Researcher: How does this 90-residue minibinder sit on its target, 5-hydroxyisourate hydrolase?

Target: MSSASDISPLSTHVLNTGDGVPAQRMTLSLHRLEPRITVWSLVTVGSTNEDGRCPGLISRDAFTPGMYKMRFETQQYWESLGQSSFYPYVEIIFTITDVDQRLHVPLLISRFSYSTYRGS

Starting design: SNYQDLSGESLEELAREGRRLLAEARAKGGEKLTEDERMTIARFFMAHANAANLQDPEELARARELEEQAVEIFRKQGIEFEFHSAYLNQ

Predicted complex (target, then binder):
Amino acid sequence: MSSASDISPLSTHVLNTGDGVPAQRMTLSLHRLEPRITVWSLVTVGSTNEDGRCPGLISRDAFTPGMYKMRFETQQYWESLGQSSFYPYVEIIFTITDVDQRLHVPLLISRFSYSTYRGS
Amino acid sequence: SNYQDLSGESLEELAREGRRLLAEARAKGGEKLTEDERMTIARFFMAHANAANLQDPEELARARELEEQAVEIFRKQGIEFEFHSAYLNQ
């Protein structure tokens, strides 16, 4: 078990693979689905740091079973670099059933493509 | 982590490095890949897919073959891998 001070059970890492650098200052948001009324409820808004990471996405106490959505503002990121993106944003939707496990959901981007993977 | 070593490389160099990393991952097949190893595999695949001249049928076929290899390795690890491209999703 790690003792690092900013550990979140949910993490991401955004890499700009087109330029070979971390994607800094990309806005992202985390939502959780409220199934009774079928609406996405905002959990957090953040941005990636110099390493392309966003610490503190969710506390362990707030991380409950359910369906989550992580939205990355990729077009805003590329536009801040004077470029354009084929994808105006990227959303990654996943379901959590075991809240005791950590989940890492990275995003690799270029102006015309993206990839992600998820798993323990 | 070696996340900055992908820019500017030729398609052949990227493909060779990706095959090497995929082969290393397969040799370790009884143990879970570390997060750095997963990211390295995904980075090399992304760089390969972005660098390929996808109007060249041989480069396109090679990119699809590498994608299939990466998907299979991740799947055996219980990892869902997704790749989306304006040029490959026609």

Modeller: All structures and outcomes here are computed rather than measured. The binder's third helix lies across a target sheet, covering L15, L108 and Y117. Binder residues 80 to 85 form a strand that pairs with the target's Y114, T116 and R118 through backbone hydrogen bonds, and the following loop reaches target F86 and F112.

Researcher: Does R38A make the binder–target association less stable?

Modeller: Yes, it is predicted to be far less stable. In the third helix, R38 rests against target Y117 and hydrogen-bonds to the backbone of target S120. With alanine, no reliable pose emerges, perhaps because the long side chain helps seat the helix.

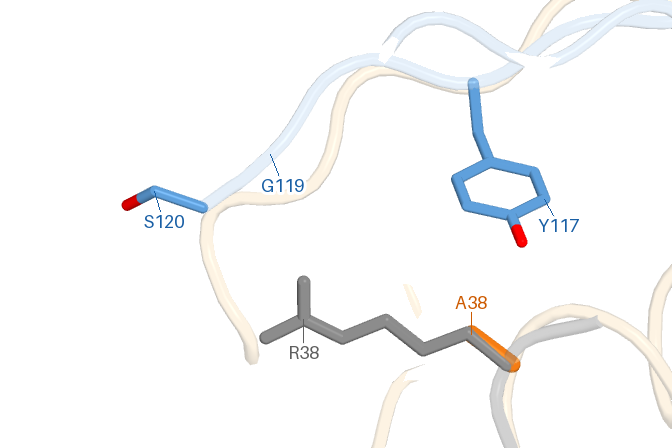
Binder mutation R38A, with the old side chain gray, the new one orange, and target Y117, G119 and S120 blue. Throughout, dashed lines are the polar contacts of just the one model drawn; the text goes by what most predictions agree on, which may be fewer bonds.

Researcher: I'm thinking about E82Q for the binder. Is it worth it?

Modeller: Probably not; binding is predicted to fall. Glutamine keeps this strand position's backbone hydrogen bond and packing with target T116. Yet the third helix loses hydrogen bonds to target H104 and S120 and contact with H13, so removing the charge may shift how the binder sits.

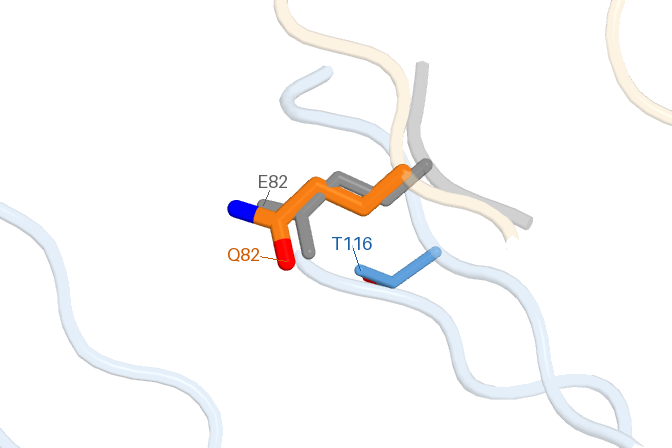
E82Q beside target T116.

Researcher: Tell me if R43L compromises binding.

Modeller: No, predicted binding is about the same, and the starting design stays. In the third helix, arginine touches target L15 and L108, while leucine keeps only L15. Elsewhere, the hydrogen bond to target H104 and helix contacts with target H13 and Y114 go, apparently at little cost.

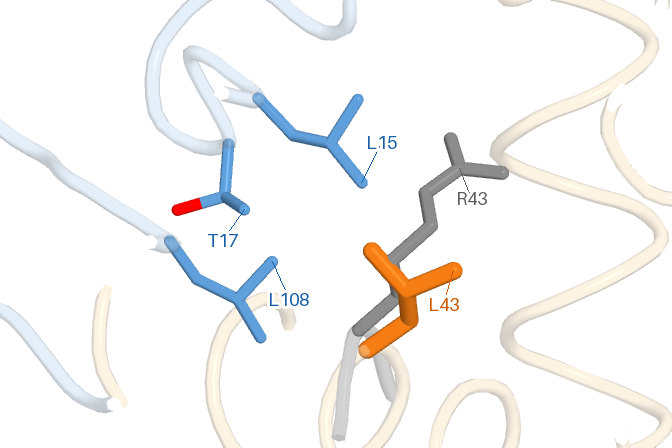
R43L with target L15, T17 and L108.

Researcher: What is the expected binding outcome of E35D?

Modeller: Probably greatly diminished binding. E35, early in the third helix, touches and hydrogen-bonds to target H104 and Y117. Aspartate leaves the binder's placement uncertain. It has the same charge but is one carbon shorter, which suggests that reach matters.

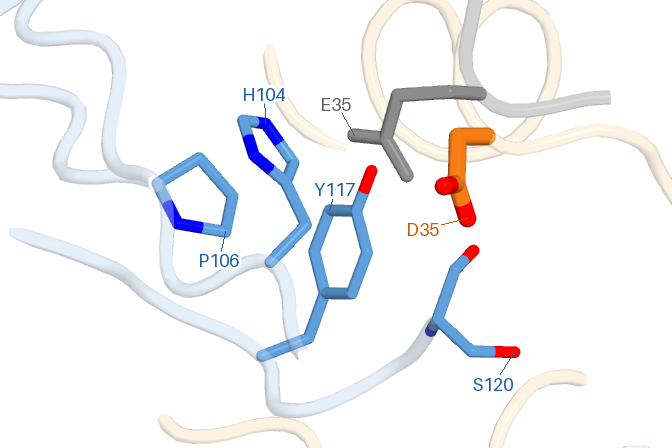
E35D with target H104, P106, Y117 and S120.

Researcher: Does A86D destabilize the association?

Modeller: Yes, severely, in the prediction. This loop alanine nestles against target F86 and F112 and shares a backbone hydrogen bond with the latter. Aspartate gives no dependable complex, plausibly because burying a charge against aromatic rings is costly.

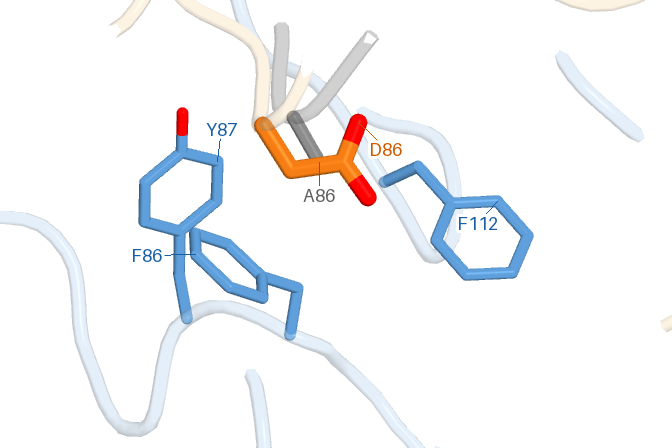
A86D with target F86, Y87 and F112.

Researcher: Is H84V worth making?

Modeller: Probably not; binding is predicted to fall sharply. In the binder's strand, H84 pairs backbones with target Y114 and lies against it. Valine generally suits strands, but here the binder cannot be placed with confidence. Something about histidine's shape or polarity may be needed.

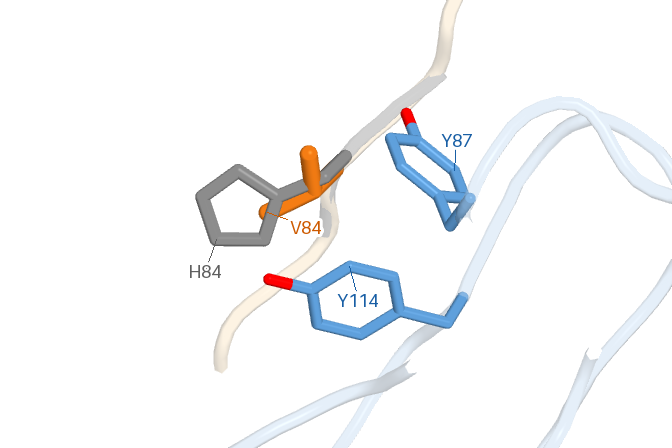
H84V beside target Y87 and Y114.

Researcher: Tell me whether M46L compromises binding.

Modeller: Yes, modelled binding is badly compromised. From the third helix, M46 fits among target T17, L108, I109, Y114 and S115. Leucine is also hydrophobic but yields no trustworthy pose, so this spot may need methionine's flexible, unbranched chain.

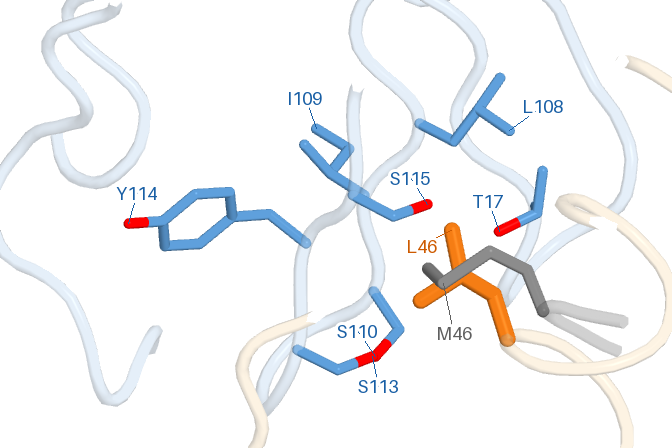
M46L among target T17, L108, I109, Y114 and S115.

Researcher: What should I expect from E82L?

Modeller: Much weaker predicted binding. Glutamate pairs with target T116, whereas the leucine design has no clear placement. Backbone pairing needs no particular side chain in principle, so the loss of charge and polarity may be responsible.

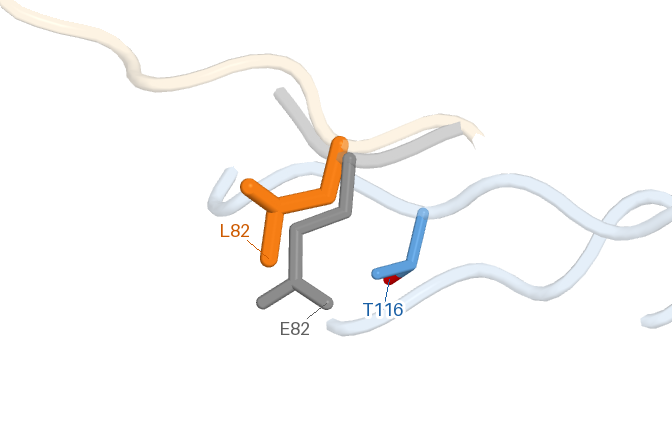
E82L beside target T116.

Researcher: Does H84F make the complex less stable?

Modeller: Yes, it is computed to be much less stable. Phenylalanine offers a ring to replace histidine's against target Y114, yet no convincing pose results. Taken with valine, this suggests that histidine's polarity or exact size matters.

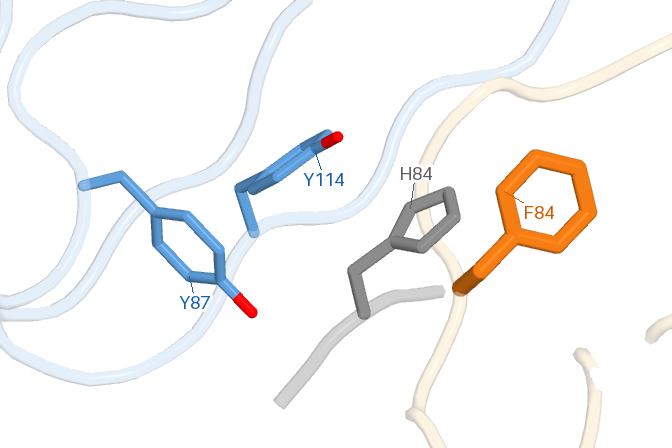
H84F, with the variant laid onto the earlier design's pose, beside target Y87 and Y114.

Researcher: Would E82W be worthwhile?

Modeller: Probably not; a steep fall in binding is predicted. With tryptophan replacing the glutamate beside target T116, the complex is too uncertain to read. Both hydrophobic replacements fare worse than glutamine, pointing to a preference for a polar, ideally acidic, residue.

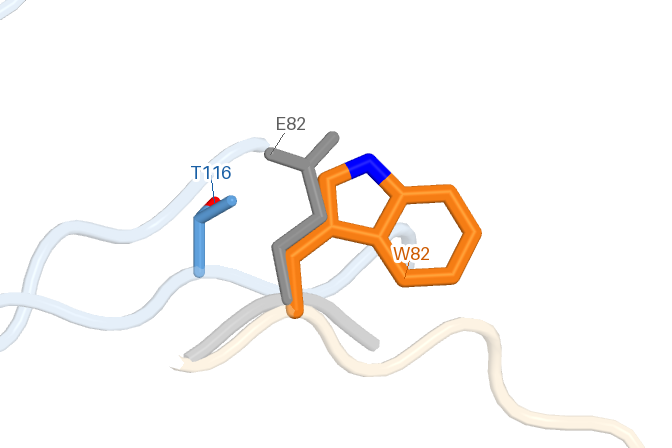
E82W beside target T116.

Researcher: Tell me if F81L harms binding.

Modeller: Yes, predicted binding suffers greatly. F81, on the binder's strand, lies against target S115 and Y117. Leucine gives no reliable arrangement, possibly because it cannot fill the space of the broad aromatic ring.

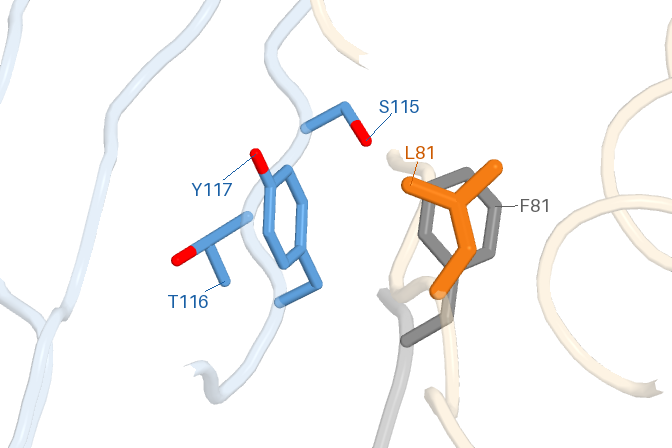
F81L with target S115, T116 and Y117.

Researcher: What is the expected outcome of A49H?

Modeller: Probably improved binding. A49, in the third helix, has no steady contact with the target, while histidine reaches target F112. The added ring contact likely explains the gain. This becomes the best design so far, and A49H is carried forward.

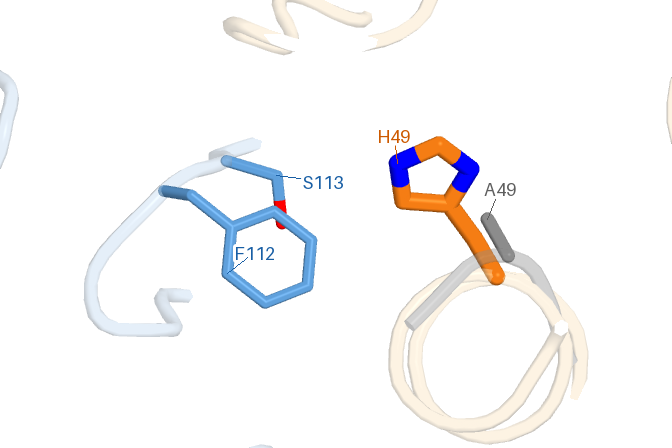
A49H beside target F112 and S113.

Researcher: With H49 in place, does R38A make the association less stable?

Modeller: Yes, it is predicted to be far less stable than in the best design so far. Here arginine's only contact is target Y117, which alanine keeps. However, binder E35 loses its hydrogen bond and packing with that tyrosine, and binder N50 loses its hydrogen bond to target S113. Arginine may hold the helix in position for those contacts.

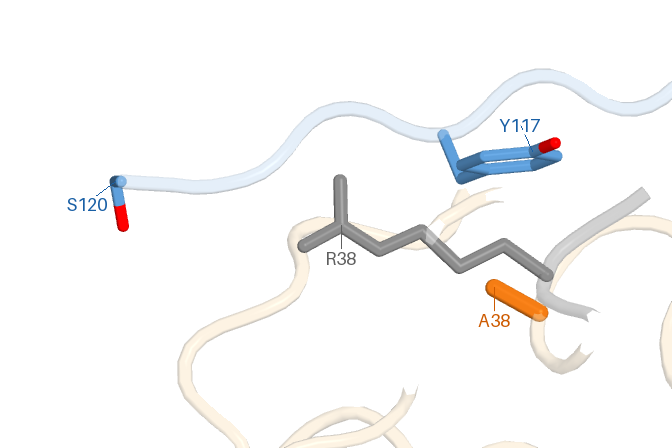
R38A beside target Y117 and S120.

Researcher: Is H84V worth it alongside H49?

Modeller: Probably not; predicted binding again drops sharply. Histidine still pairs with and rests on target Y114, and valine again leaves the pose unresolved. The added contact with target F112 apparently cannot compensate.

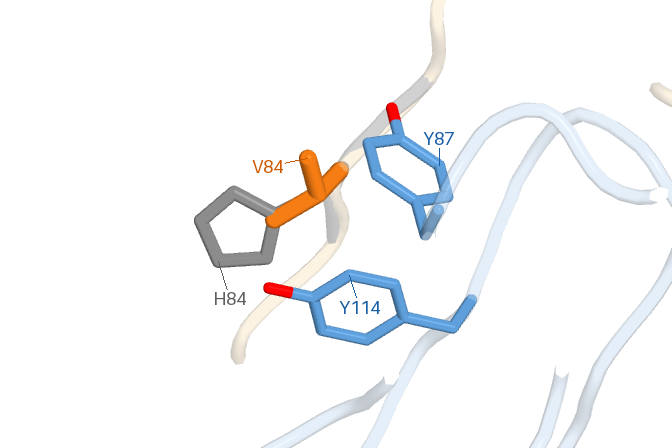
H84V with target Y87 and Y114.

Researcher: Tell me if F83S compromises binding.

Modeller: Yes, a large loss is predicted. F83, in the binder's strand, covers target S113 and S115. Serine trades that packing for a hydrogen bond to S115, which seems a poor substitute for the surface a ring buries.

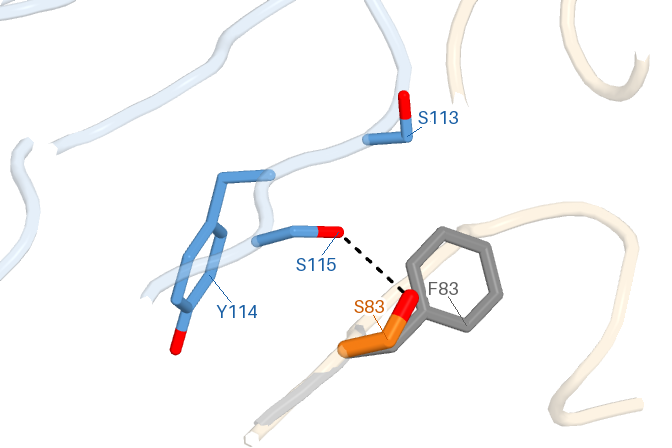
F83S with target S113, Y114 and S115.

Researcher: And the expected outcome of F83I?

Modeller: Probably much diminished binding. Isoleucine keeps the contact with target S115 but loses S113. Hydrophobicity alone seems insufficient, and the side chain may need to span both serines.

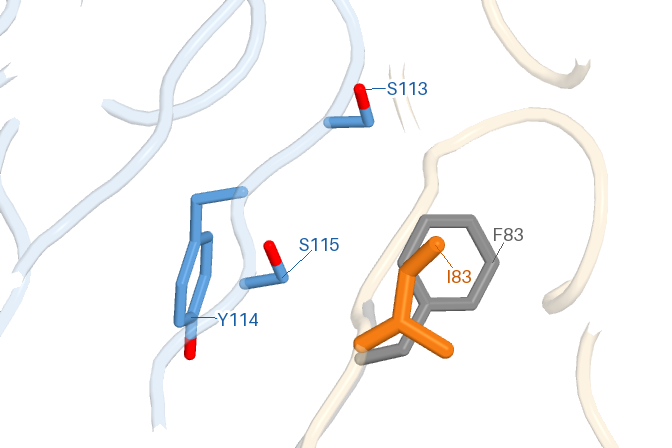
F83I with target S113, Y114 and S115.

Researcher: Does E67L make the association less stable?

Modeller: No, it is predicted to become far more stable. Neither glutamate nor leucine makes steady target contact from this position in the fourth helix. Elsewhere, binder N53 and L54 gain contact with target F112, and binder F74 with target Y117. Binder A42 loses target L108, and binder M46 loses target T17 and S115. Leucine may alter how the helices pack and thus how they meet the target. This is now the best design so far, carrying both A49H and E67L.

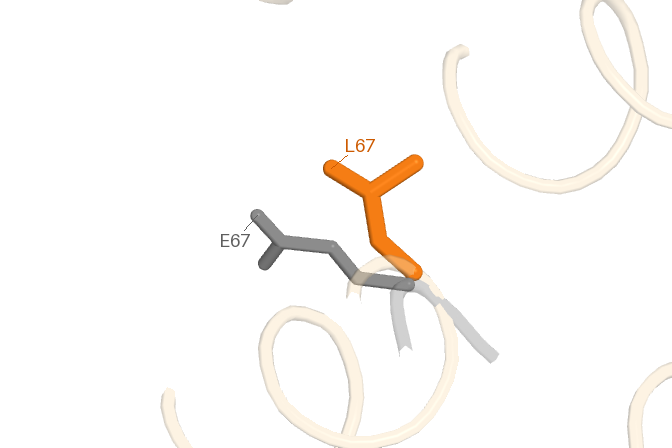
E67L, with no target residue close enough to be drawn.

Researcher: I'm thinking about adding G18L. Worth it?

Modeller: Probably not; binding is predicted to fall a long way. Position 18, in the binder's second helix, has no lasting target contact with either residue. Binder N53, L54 and F74 lose their new contacts, while A42 regains target L108 and M46 regains target T17. That largely reverses the previous shift, perhaps because leucine crowds the binder's interior.

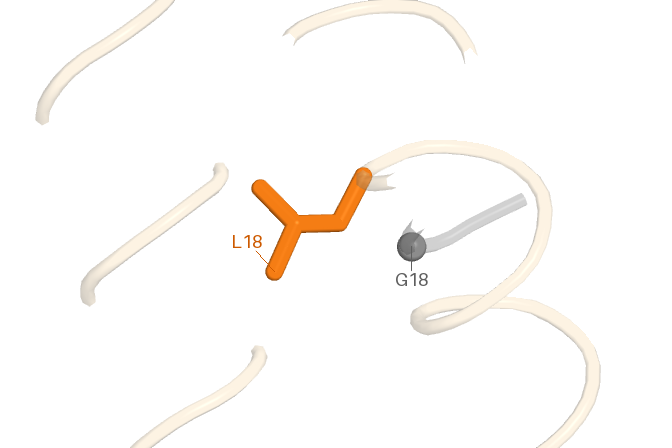
G18L, with the old binder laid onto the new pose and no target residue close enough to be drawn.

Researcher: Which design is best overall?

Modeller: The one with A49H and E67L, which has a confidently modelled interface and far better predicted binding than the start. In it, H49 no longer steadily touches target F112, which is instead surrounded by binder N50, N53, L54 and L88.

Final design: SNYQDLSGESLEELAREGRRLLAEARAKGGEKLTEDERMTIARFFMAHHNAANLQDPEELARARELLEQAVEIFRKQGIEFEFHSAYLNQ

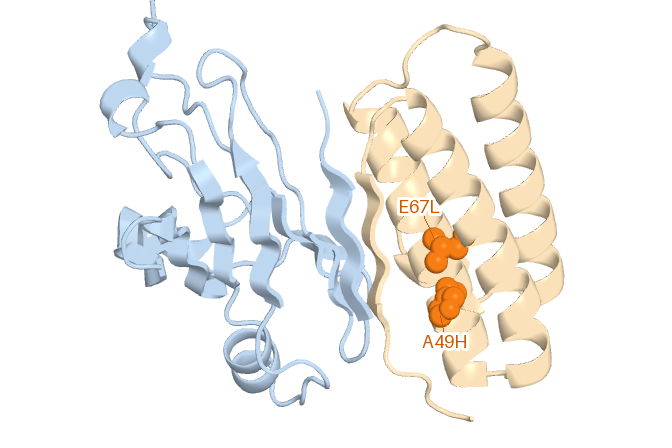
The whole final complex, with the target pale blue, the binder pale orange, and the changed side chains H49 and L67 as orange spheres.

Researcher: So what does this target want from a binder?

Modeller: The predictions favor a strand paired with target Y114, T116 and R118, together with close packing around target F112 and Y117. On the binder's strand, they favor aromatic rings at 81 and 83, glutamate at 82 and histidine at 84, followed by a small, uncharged residue at 86. On its third helix, they favor the long side chains of E35 and R38 and a flexible methionine at 46, while 43 tolerates leucine. Away from the interface, they favor leucine at 67 and glycine at 18.

They argue against shortening the side chains around target Y117, putting hydrophobic residues at binder positions 82 or 84, placing an acid against target F86 and F112, or adding bulk at binder position 18.